Tuning a minibinder against a DinB-like protein

The target is a DinB-like domain-containing protein, or possibly one domain of it, and the binder is a 71-residue minibinder with three helices.

Target sequence: MSFNLHKAIEVLERTPKVLTSLLEGLSDEWIYNNEGEETWSPFDVIGHLIHGEKTDWMVRTEVILSNGPDKTFAPFDRFAQFEQSKGKTISQLLEEFQKLRKNNLSILQSKHITDEDLNKTGIHPALGNTTLKHLLSTWVAHDLGHIAQISRVMAKQYKNDVGPWREYLAILDR

Starting design: SNEMSPEATRFRREEHERLEEHQAERMAKGFGAAESLRAALDRERARGRRLGLTESEIDRIISEVADQVLM

Modelled complex:
Amino acid sequence: MSFNLHKAIEVLERTPKVLTSLLEGLSDEWIYNNEGEETWSPFDVIGHLIHGEKTDWMVRTEVILSNGPDKTFAPFDRFAQFEQSKGKTISQLLEEFQKLRKNNLSILQSKHITDEDLNKTGIHPALGNTTLKHLLSTWVAHDLGHIAQISRVMAKQYKNDVGPWREYLAILDR
Amino acid sequence: SNEMSPEATRFRREEHERLEEHQAERMAKGFGAAESLRAALDRERARGRRLGLTESEIDRIISEVADQVLM
Repeated sequence: MSFNLHKAIEVLERTPKVLTSLLEGLSDEWIYNNEGEETWSPFDVIGHLIHGEKTDWMVRTEVILSNGPDKTFAPFDRFAQFEQSKGKTISQLLEEFQKLRKNNLSILQSKHITDEDLNKTGIHPALGNTTLKHLLSTWVAHDLGHIAQISRVMAKQYKNDVGPWREYLAILDR
Repeated sequence: SNEMSPEATRFRREEHERLEEHQAERMAKGFGAAESLRAALDRERARGRRLGLTESEIDRIISEVADQVLM
């Protein structure tokens, strides 16, 4: 399947509902347990997604579409999310994510992005030249990757309780 | 409870530092960066293997660290 902006938005607009349906109302162990030291819980992953809404996808889209001489992306600040999530509940993070995503997709659609726009470039400080098509494709895959990560973290909570099925549940060893 | 070995935890922490240093070096040198990101990551994968990590552990750690640093 080749890239299509409408198909990308179909997935991007659903991610908040998928995550809310999965995480809302769950006990603390589902939300705050992780996969070991220096790993992220579902709570941390939602915070990371919120930070991306604020500082990654739309900011970089605007850099790519700009007519300015400097099309280099600012580095991502991987620590900012933890201060921004501090003192909030999972419900508050899920609601914030939903509102940010809705607003960002409204702005994205208002740009009336053309096929020519999809070939415009920005410079990632580590990855080099990237196109808008690369960025928007990555946004979709990134959403799905974090849904898979959350599912993996949650599934692993029962790693020692699934008994003889453990060898057939590949997610438990990823 | 912790599912990761001490070796995997150390590798993950050190990979954050190495990748941040790589990005900073490329930003400072601009177009003249000496090492590609791919080559840097391949070297770190080889290091993970020498530490006894599984391919699954190496792939997961590299992918998640790259997401956290480079997104």

The site on the target includes an acidic loop from Glu35 to Trp40, a cluster of His48, His142 and His146, a patch around Pro125 and Ala126, and the positive side chains of Arg78 and Arg152. All structures and outcomes here come from computation, not experiment. Each variant is built on the best design so far and compared with it. Changed residues always belong to the binder, and the partners they touch belong to the target.

The first variant changes Arg12 to Asp, Glu20 to Asp, Arg26 to Tyr and Glu64 to Arg. The original arginines hydrogen-bond to the backbones of Glu38 and Ala126, while the glutamates pair with Arg78 and Arg152. Introduce these changes and you get a large decline in predicted binding, with no reliable placement of the binder. Charge repulsion is plausible, since Asp12 would face Glu38 and Arg64 would face Arg152.

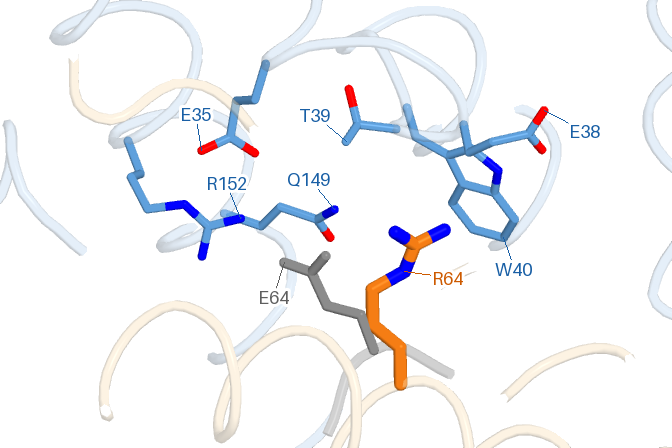
Glu64 to Arg is laid onto the earlier pose near target Glu35 and Arg152, with the old side chain gray, the new one orange and target residues blue. Here and below, any dashes link polar atoms that lie close in one sampled model; some don't hold up in repeat predictions, and the text doesn't count them.

Next come Gln23 to His, Arg26 to Trp and Gln68 to Phe. Gln23 and Arg26 rest against Ala126, and Gln68 against Trp40 and Arg78. Predicted affinity goes down sharply. No convincing complex emerges, perhaps because rigid rings fit poorly where flexible polar chains sit.

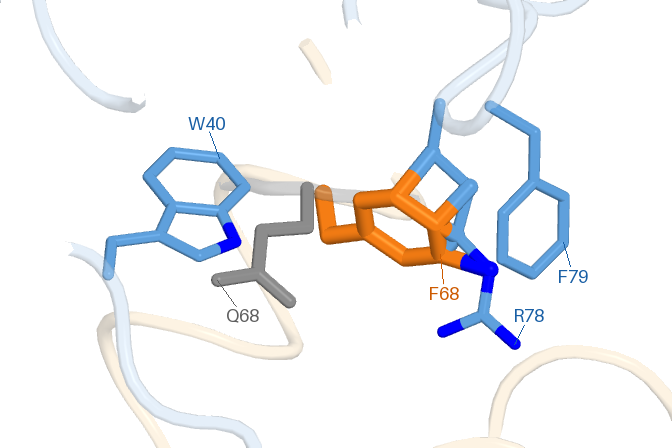
Gln68 to Phe is shown with target Trp40, Arg78 and Phe79.

Met4 to Arg and Leu70 to Gln alter residues that lean on Thr39 and Ala126, respectively. With these changes, the modeled interaction is undermined. Arg4 meets Glu37, and Gln70 keeps the leucine's contacts. Binder Arg60 loses its salt bridge to Glu35, though the contacts offer no firm explanation.

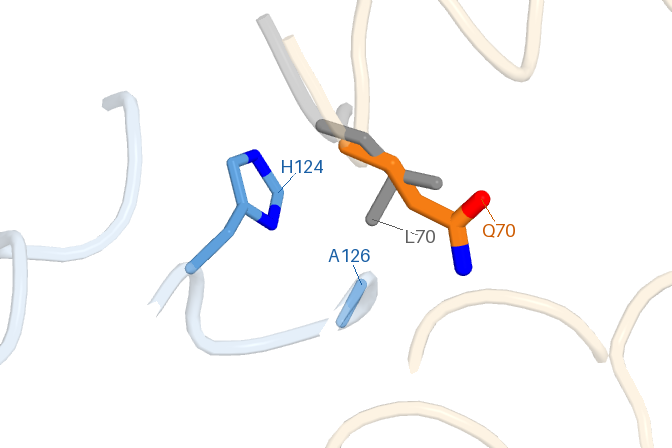
Leu70 to Gln is shown with target His124 and Ala126.

Arg12 to Lys and Leu70 to Lys affect the hydrogen bond to Glu38 and the packing against Ala126. This pair appears to impair predicted binding severely, leaving the binder's position uncertain. Lysine may not reproduce arginine's hydrogen bonding, or a charge may be unwelcome at position 70.

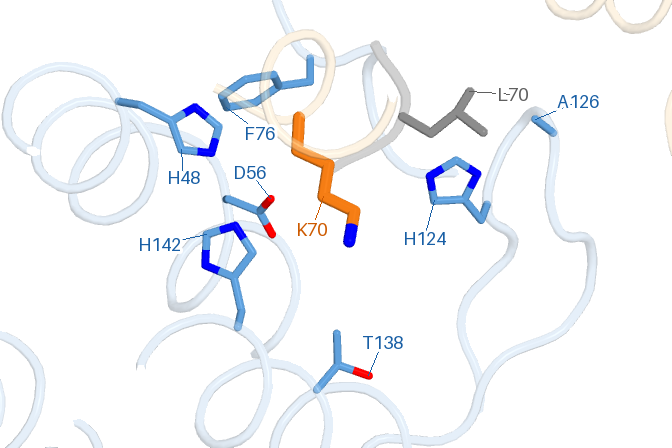
Leu70 to Lys is laid onto the earlier pose near target His124, Ala126 and His142.

Another variant combines Arg13 to Glu, Arg26 to Leu and Arg60 to Trp. Arg13 forms salt bridges with Glu37 and Glu38, Arg26 bonds to Ala126, and binder Arg60 pairs with Glu35. The computed verdict is strongly unfavorable, with no dependable pose. A likely reason is that the acidic loop loses positive partners and is offered another acid.

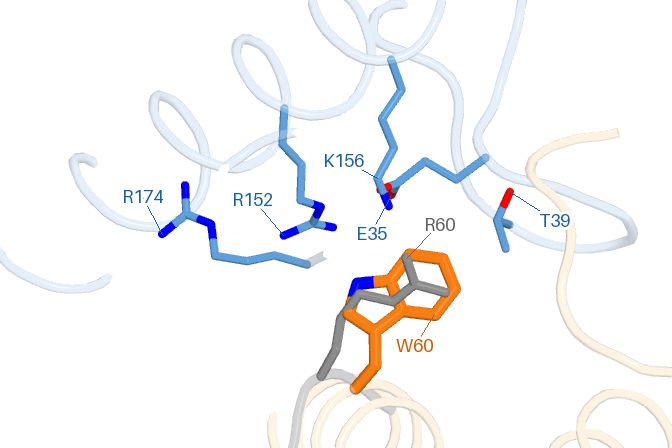
Binder Arg60 to Trp is shown with target Glu35, Arg152, Lys156 and Arg174.

Now take Gln23 to Val, Glu64 to Leu and Val69 to Lys. Gln23 touches Pro125 and Ala126, Glu64 pairs with Arg152, and Val69 grazes Phe76 and Arg78. Make these changes and you get a steep fall in expected binding. The binder finds no settled position, possibly because leucine cannot make the salt bridge and lysine brings positive charge near Arg78.

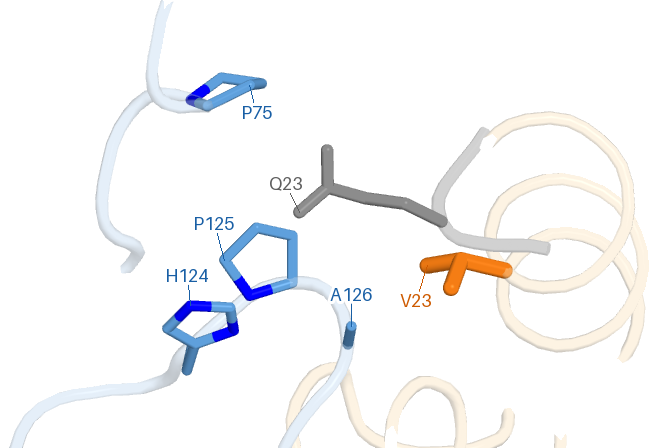
Gln23 to Val is laid onto the earlier pose beside target Pro125 and Ala126.

Asn2 to His and Met71 to Gln alter opposite ends of the binder. Asn2 only brushes Gly36, whereas Met71 nestles among Asp56, Trp57, Phe76 and His142. Predicted affinity drops heavily, and no trustworthy arrangement results. Position 71 is the likelier cause, since a polar amide is a poor substitute for methionine among aromatic rings.

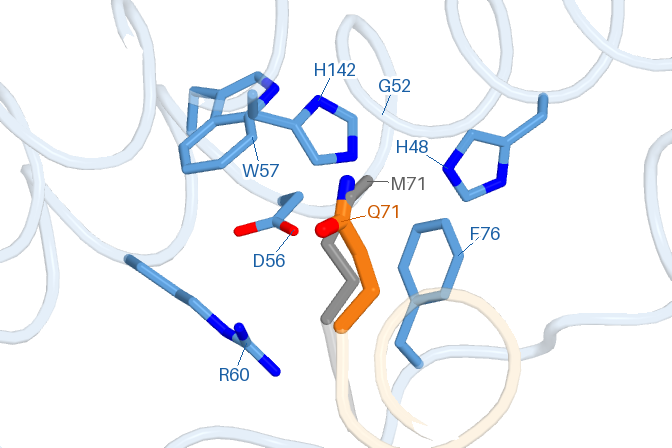
Met71 to Gln is shown with target Asp56, Trp57, Phe76 and His142.

The next set is Asn2 to Gln, Glu3 to His, His16 to Phe and Ala33 to Gly. Asn2 and Glu3 skim the acidic loop, His16 lies against Arg78, and Ala33 has no lasting partner. Due to these changes, the modeled interaction is reinforced, and all four are carried forward. His3 touches Glu35 and Lys156, Phe16 stays on Arg78, and the backbone of binder Met71 gains a hydrogen bond to His124. Removing an acid beside Glu35 may help, as may a phenyl ring against arginine, but neither is tested alone.

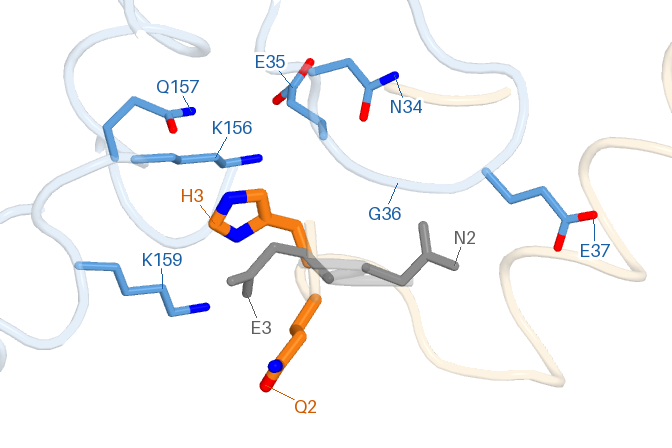
Asn2 to Gln and Glu3 to His are shown with target Glu35, Gly36 and Lys156.

Ser56 to Arg and Gln68 to Trp replace a serine bonded to the backbone of Asp173 and the glutamine beside Trp40 and Arg78. As modeled, the pair appears to impair binding greatly. There is no reliable complex to inspect, but both replacements are much larger, so crowding is a reasonable guess.

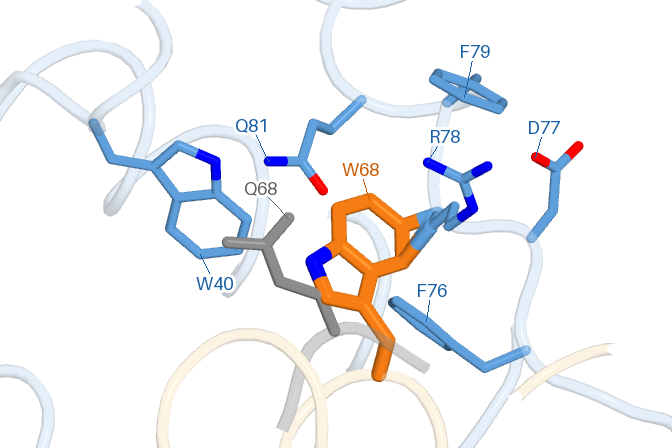
Gln68 to Trp is shown with target Trp40, Phe76, Arg78 and Phe79.

Phe31 to Leu comes with Leu37 to Asp. In the best design so far, Phe31 covers Ile123, Pro125, Ala126 and Gly128, while Leu37 just reaches Leu127. The predicted verdict is very unfavorable. Leu31 keeps only Ile123 and Gly128, Asp37 meets Ala126 and Leu127, and binder Met71 slips away from His48, Asp56 and Phe76. Putting a charge against a nonpolar patch may be the main cost.

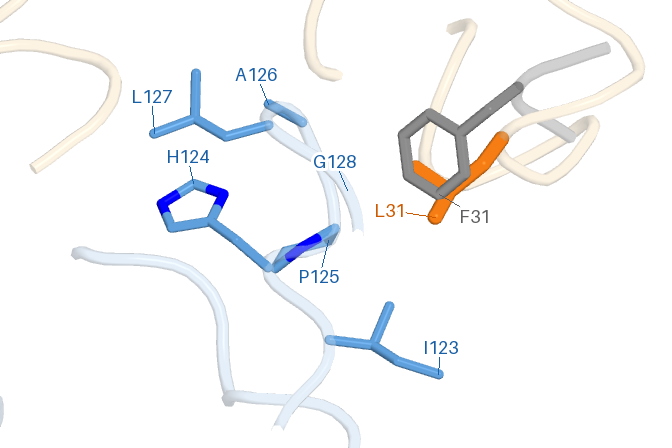
Phe31 to Leu is shown with the target stretch from Ile123 to Gly128.

Consider Ser1 to Ile, Arg12 to His, Phe16 to Trp and Met27 to Ile. Ser1 grazes the acidic loop, Arg12 now touches Thr39, Phe16 meets Arg78, and Met27 spans Pro75 and Pro125. Introduce this set and you get much weaker predicted binding. Ile1 finds Asn33, His12 meets Glu38, Trp16 stays on Arg78, and Ile27 keeps only Pro125. Binder Met71 again loses His48 and Asp56, suggesting that distant changes can unseat it.

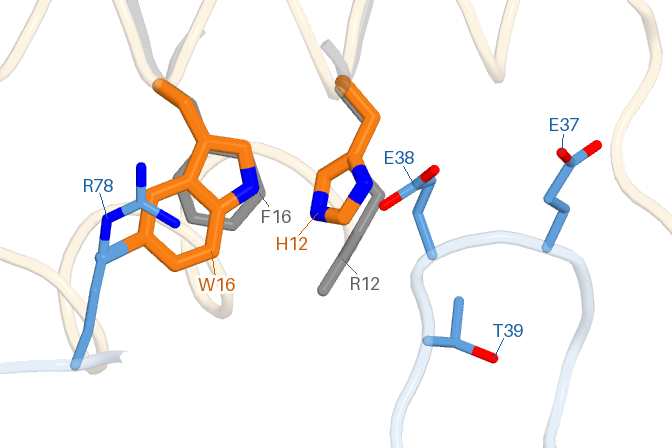
Arg12 to His and Phe16 to Trp are shown with target Glu38, Thr39 and Arg78.

Then come Met4 to Glu, Gly32 to Ala and Glu64 to Asp. Met4 rests on Thr39, Gly32 has no stable contact, and Glu64 pairs with Arg152 while sitting near Glu35. Predicted affinity goes up, making this the best design so far. Glu4 forms a backbone-to-backbone hydrogen bond with Glu35, and Asp64 keeps the salt bridge. The binder's N-terminus may fit the loop better, even though binder Arg60 gives up its own bridge to Glu35.

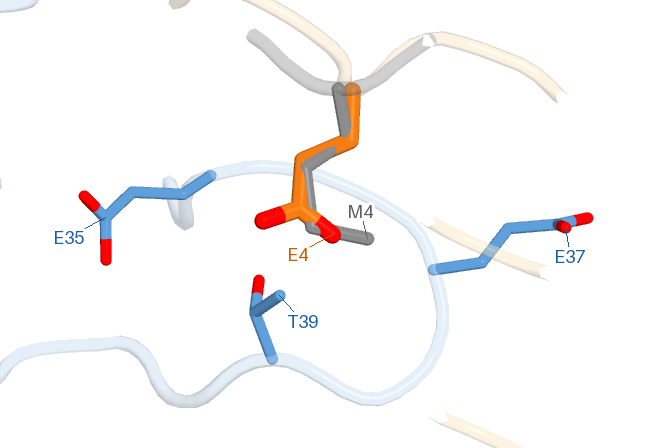
Met4 to Glu is shown with target Glu35, Glu37 and Thr39.

Met27 to Glu, Phe31 to Leu and Asp67 to Tyr involve two residues on the Pro125 patch and an aspartate hydrogen-bonded to His48, His142 and His146. With these in place, the computed interaction is undermined. Glu27 retains only Pro125 and Leu31 only Gly128, while Tyr67 lies against His142, Gly145 and His146 without the hydrogen bonds. Losing that network probably matters, as a bulky phenol cannot mimic a compact carboxylate.

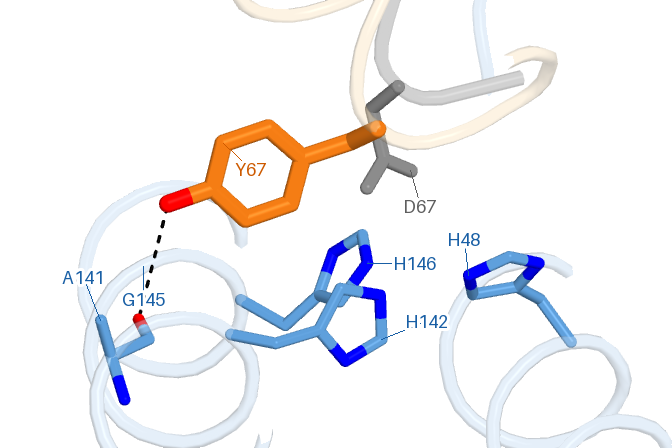
Asp67 to Tyr is shown with target His48, His142 and His146.

Met27 to Ile and Phe31 to Val revisit the contacts with Pro75 and the stretch from Ile123 to Gly128. This pair appears to leave modeled binding about the same, and it is not kept. Ile27 touches only Pro125 and Val31 only Gly128, so the lost packing seems dispensable. That also points toward Tyr67 or Glu27 as the trouble in the previous variant.

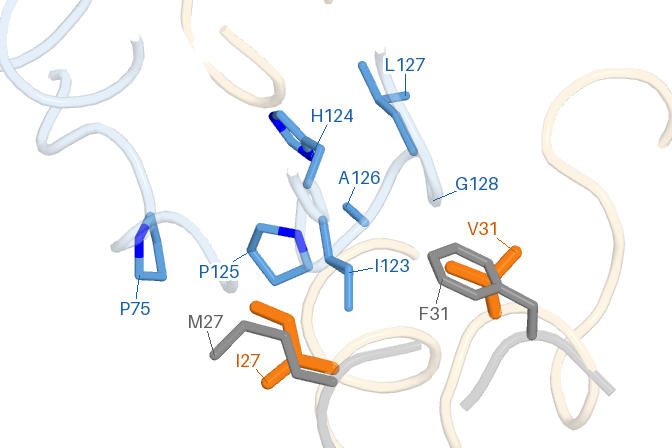
Phe31 to Val and Met27 to Ile are shown with target Pro75, Pro125 and Gly128.

His22 to Phe is paired with Arg26 to Gln. His22 has no regular partner, while Arg26 touches Ala126 and bonds to its backbone. The predicted verdict is favorable, and both changes are kept. Phe22 and Gln26 each rest on Ala126, so added nonpolar contact may outweigh the missing hydrogen bond.

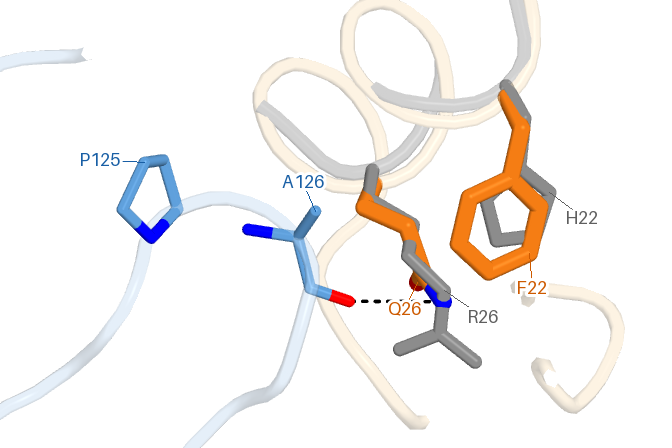
Arg26 to Gln and His22 to Phe are shown with target Pro125 and Ala126.

Asp64 to Glu and Met71 to Phe alter the partner of Arg152 and the side chain tucked among His48, Asp56, Trp57, Phe76 and His142. Make both and you get a large loss of predicted binding. Glu64 keeps the salt bridge, but the Phe71 ring touches only Thr138 and His142, and the residue's backbone bond to His124 disappears. The pocket probably suits a flexible chain better than a rigid ring.

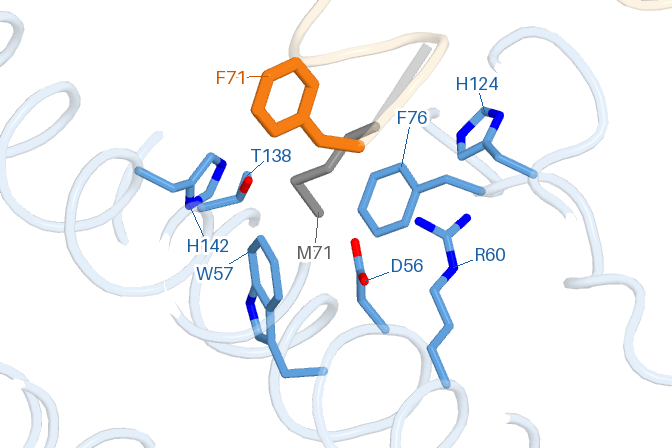
Met71 to Phe is shown with target Trp57, Phe76, Thr138 and His142.

Glu4 to Met and Gln68 to Ile replace the residue bonded to the Glu35 backbone and the one lying on Trp40 and Arg78. Predicted affinity goes down. Ile68 keeps the same neighbors, while Met4 returns to Thr39 and binder His3 loses Glu35 and Gly36. A looser hold on the acidic loop could explain this, though the branched isoleucine may contribute.

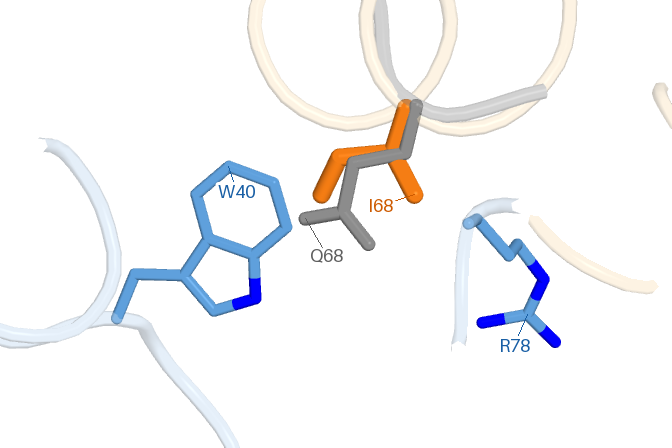
Gln68 to Ile is shown with target Trp40 and Arg78.

The best design overall is the one that adds Phe22 and Gln26, having inherited Gln2, His3, Glu4, Phe16, Ala32, Gly33 and Asp64. It is predicted to bind far better than the start, with a confidently modeled interface.

Final design: SQHESPEATRFRREEFERLEEFQAEQMAKGFAGAESLRAALDRERARGRRLGLTESEIDRIISDVADQVLM

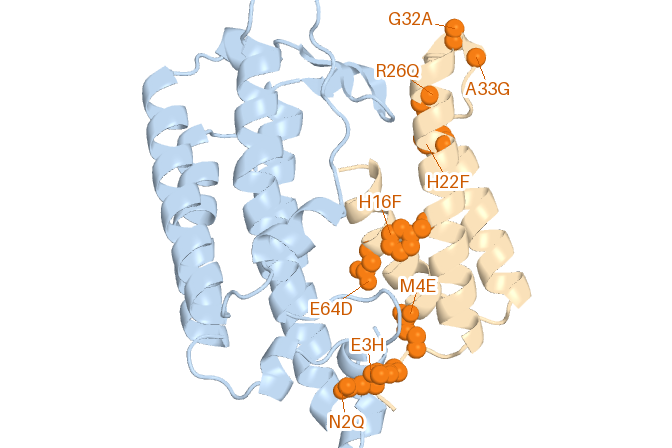
The final complex has the target in pale blue and the binder in pale orange, with side chains that differ from the start as orange spheres.

Because the changes come in groups, preferences at single positions are inferences. At the binder's C-terminal end, the predictions favor flexible, nonpolar Met71 in the pocket by Trp57 and Phe76, compact Asp67 against the histidines, an acid at 64 facing Arg152, and glutamine at 68. Along the first helix, they favor Arg12 and Arg13 beside the acidic loop, Phe16 and Glu20 on Arg78, and Phe22 with Gln26 on Ala126. His3 and Glu4 appear to suit the loop at Glu35, while positions 27 and 31 tolerate isoleucine and valine.

The predictions disfavor designs with acids at binder positions 12, 13 or 37, no acid at 64, bulky replacements at 56, 60, 67 or 68, polar replacements at 70, or either an amide or a ring in place of Met71.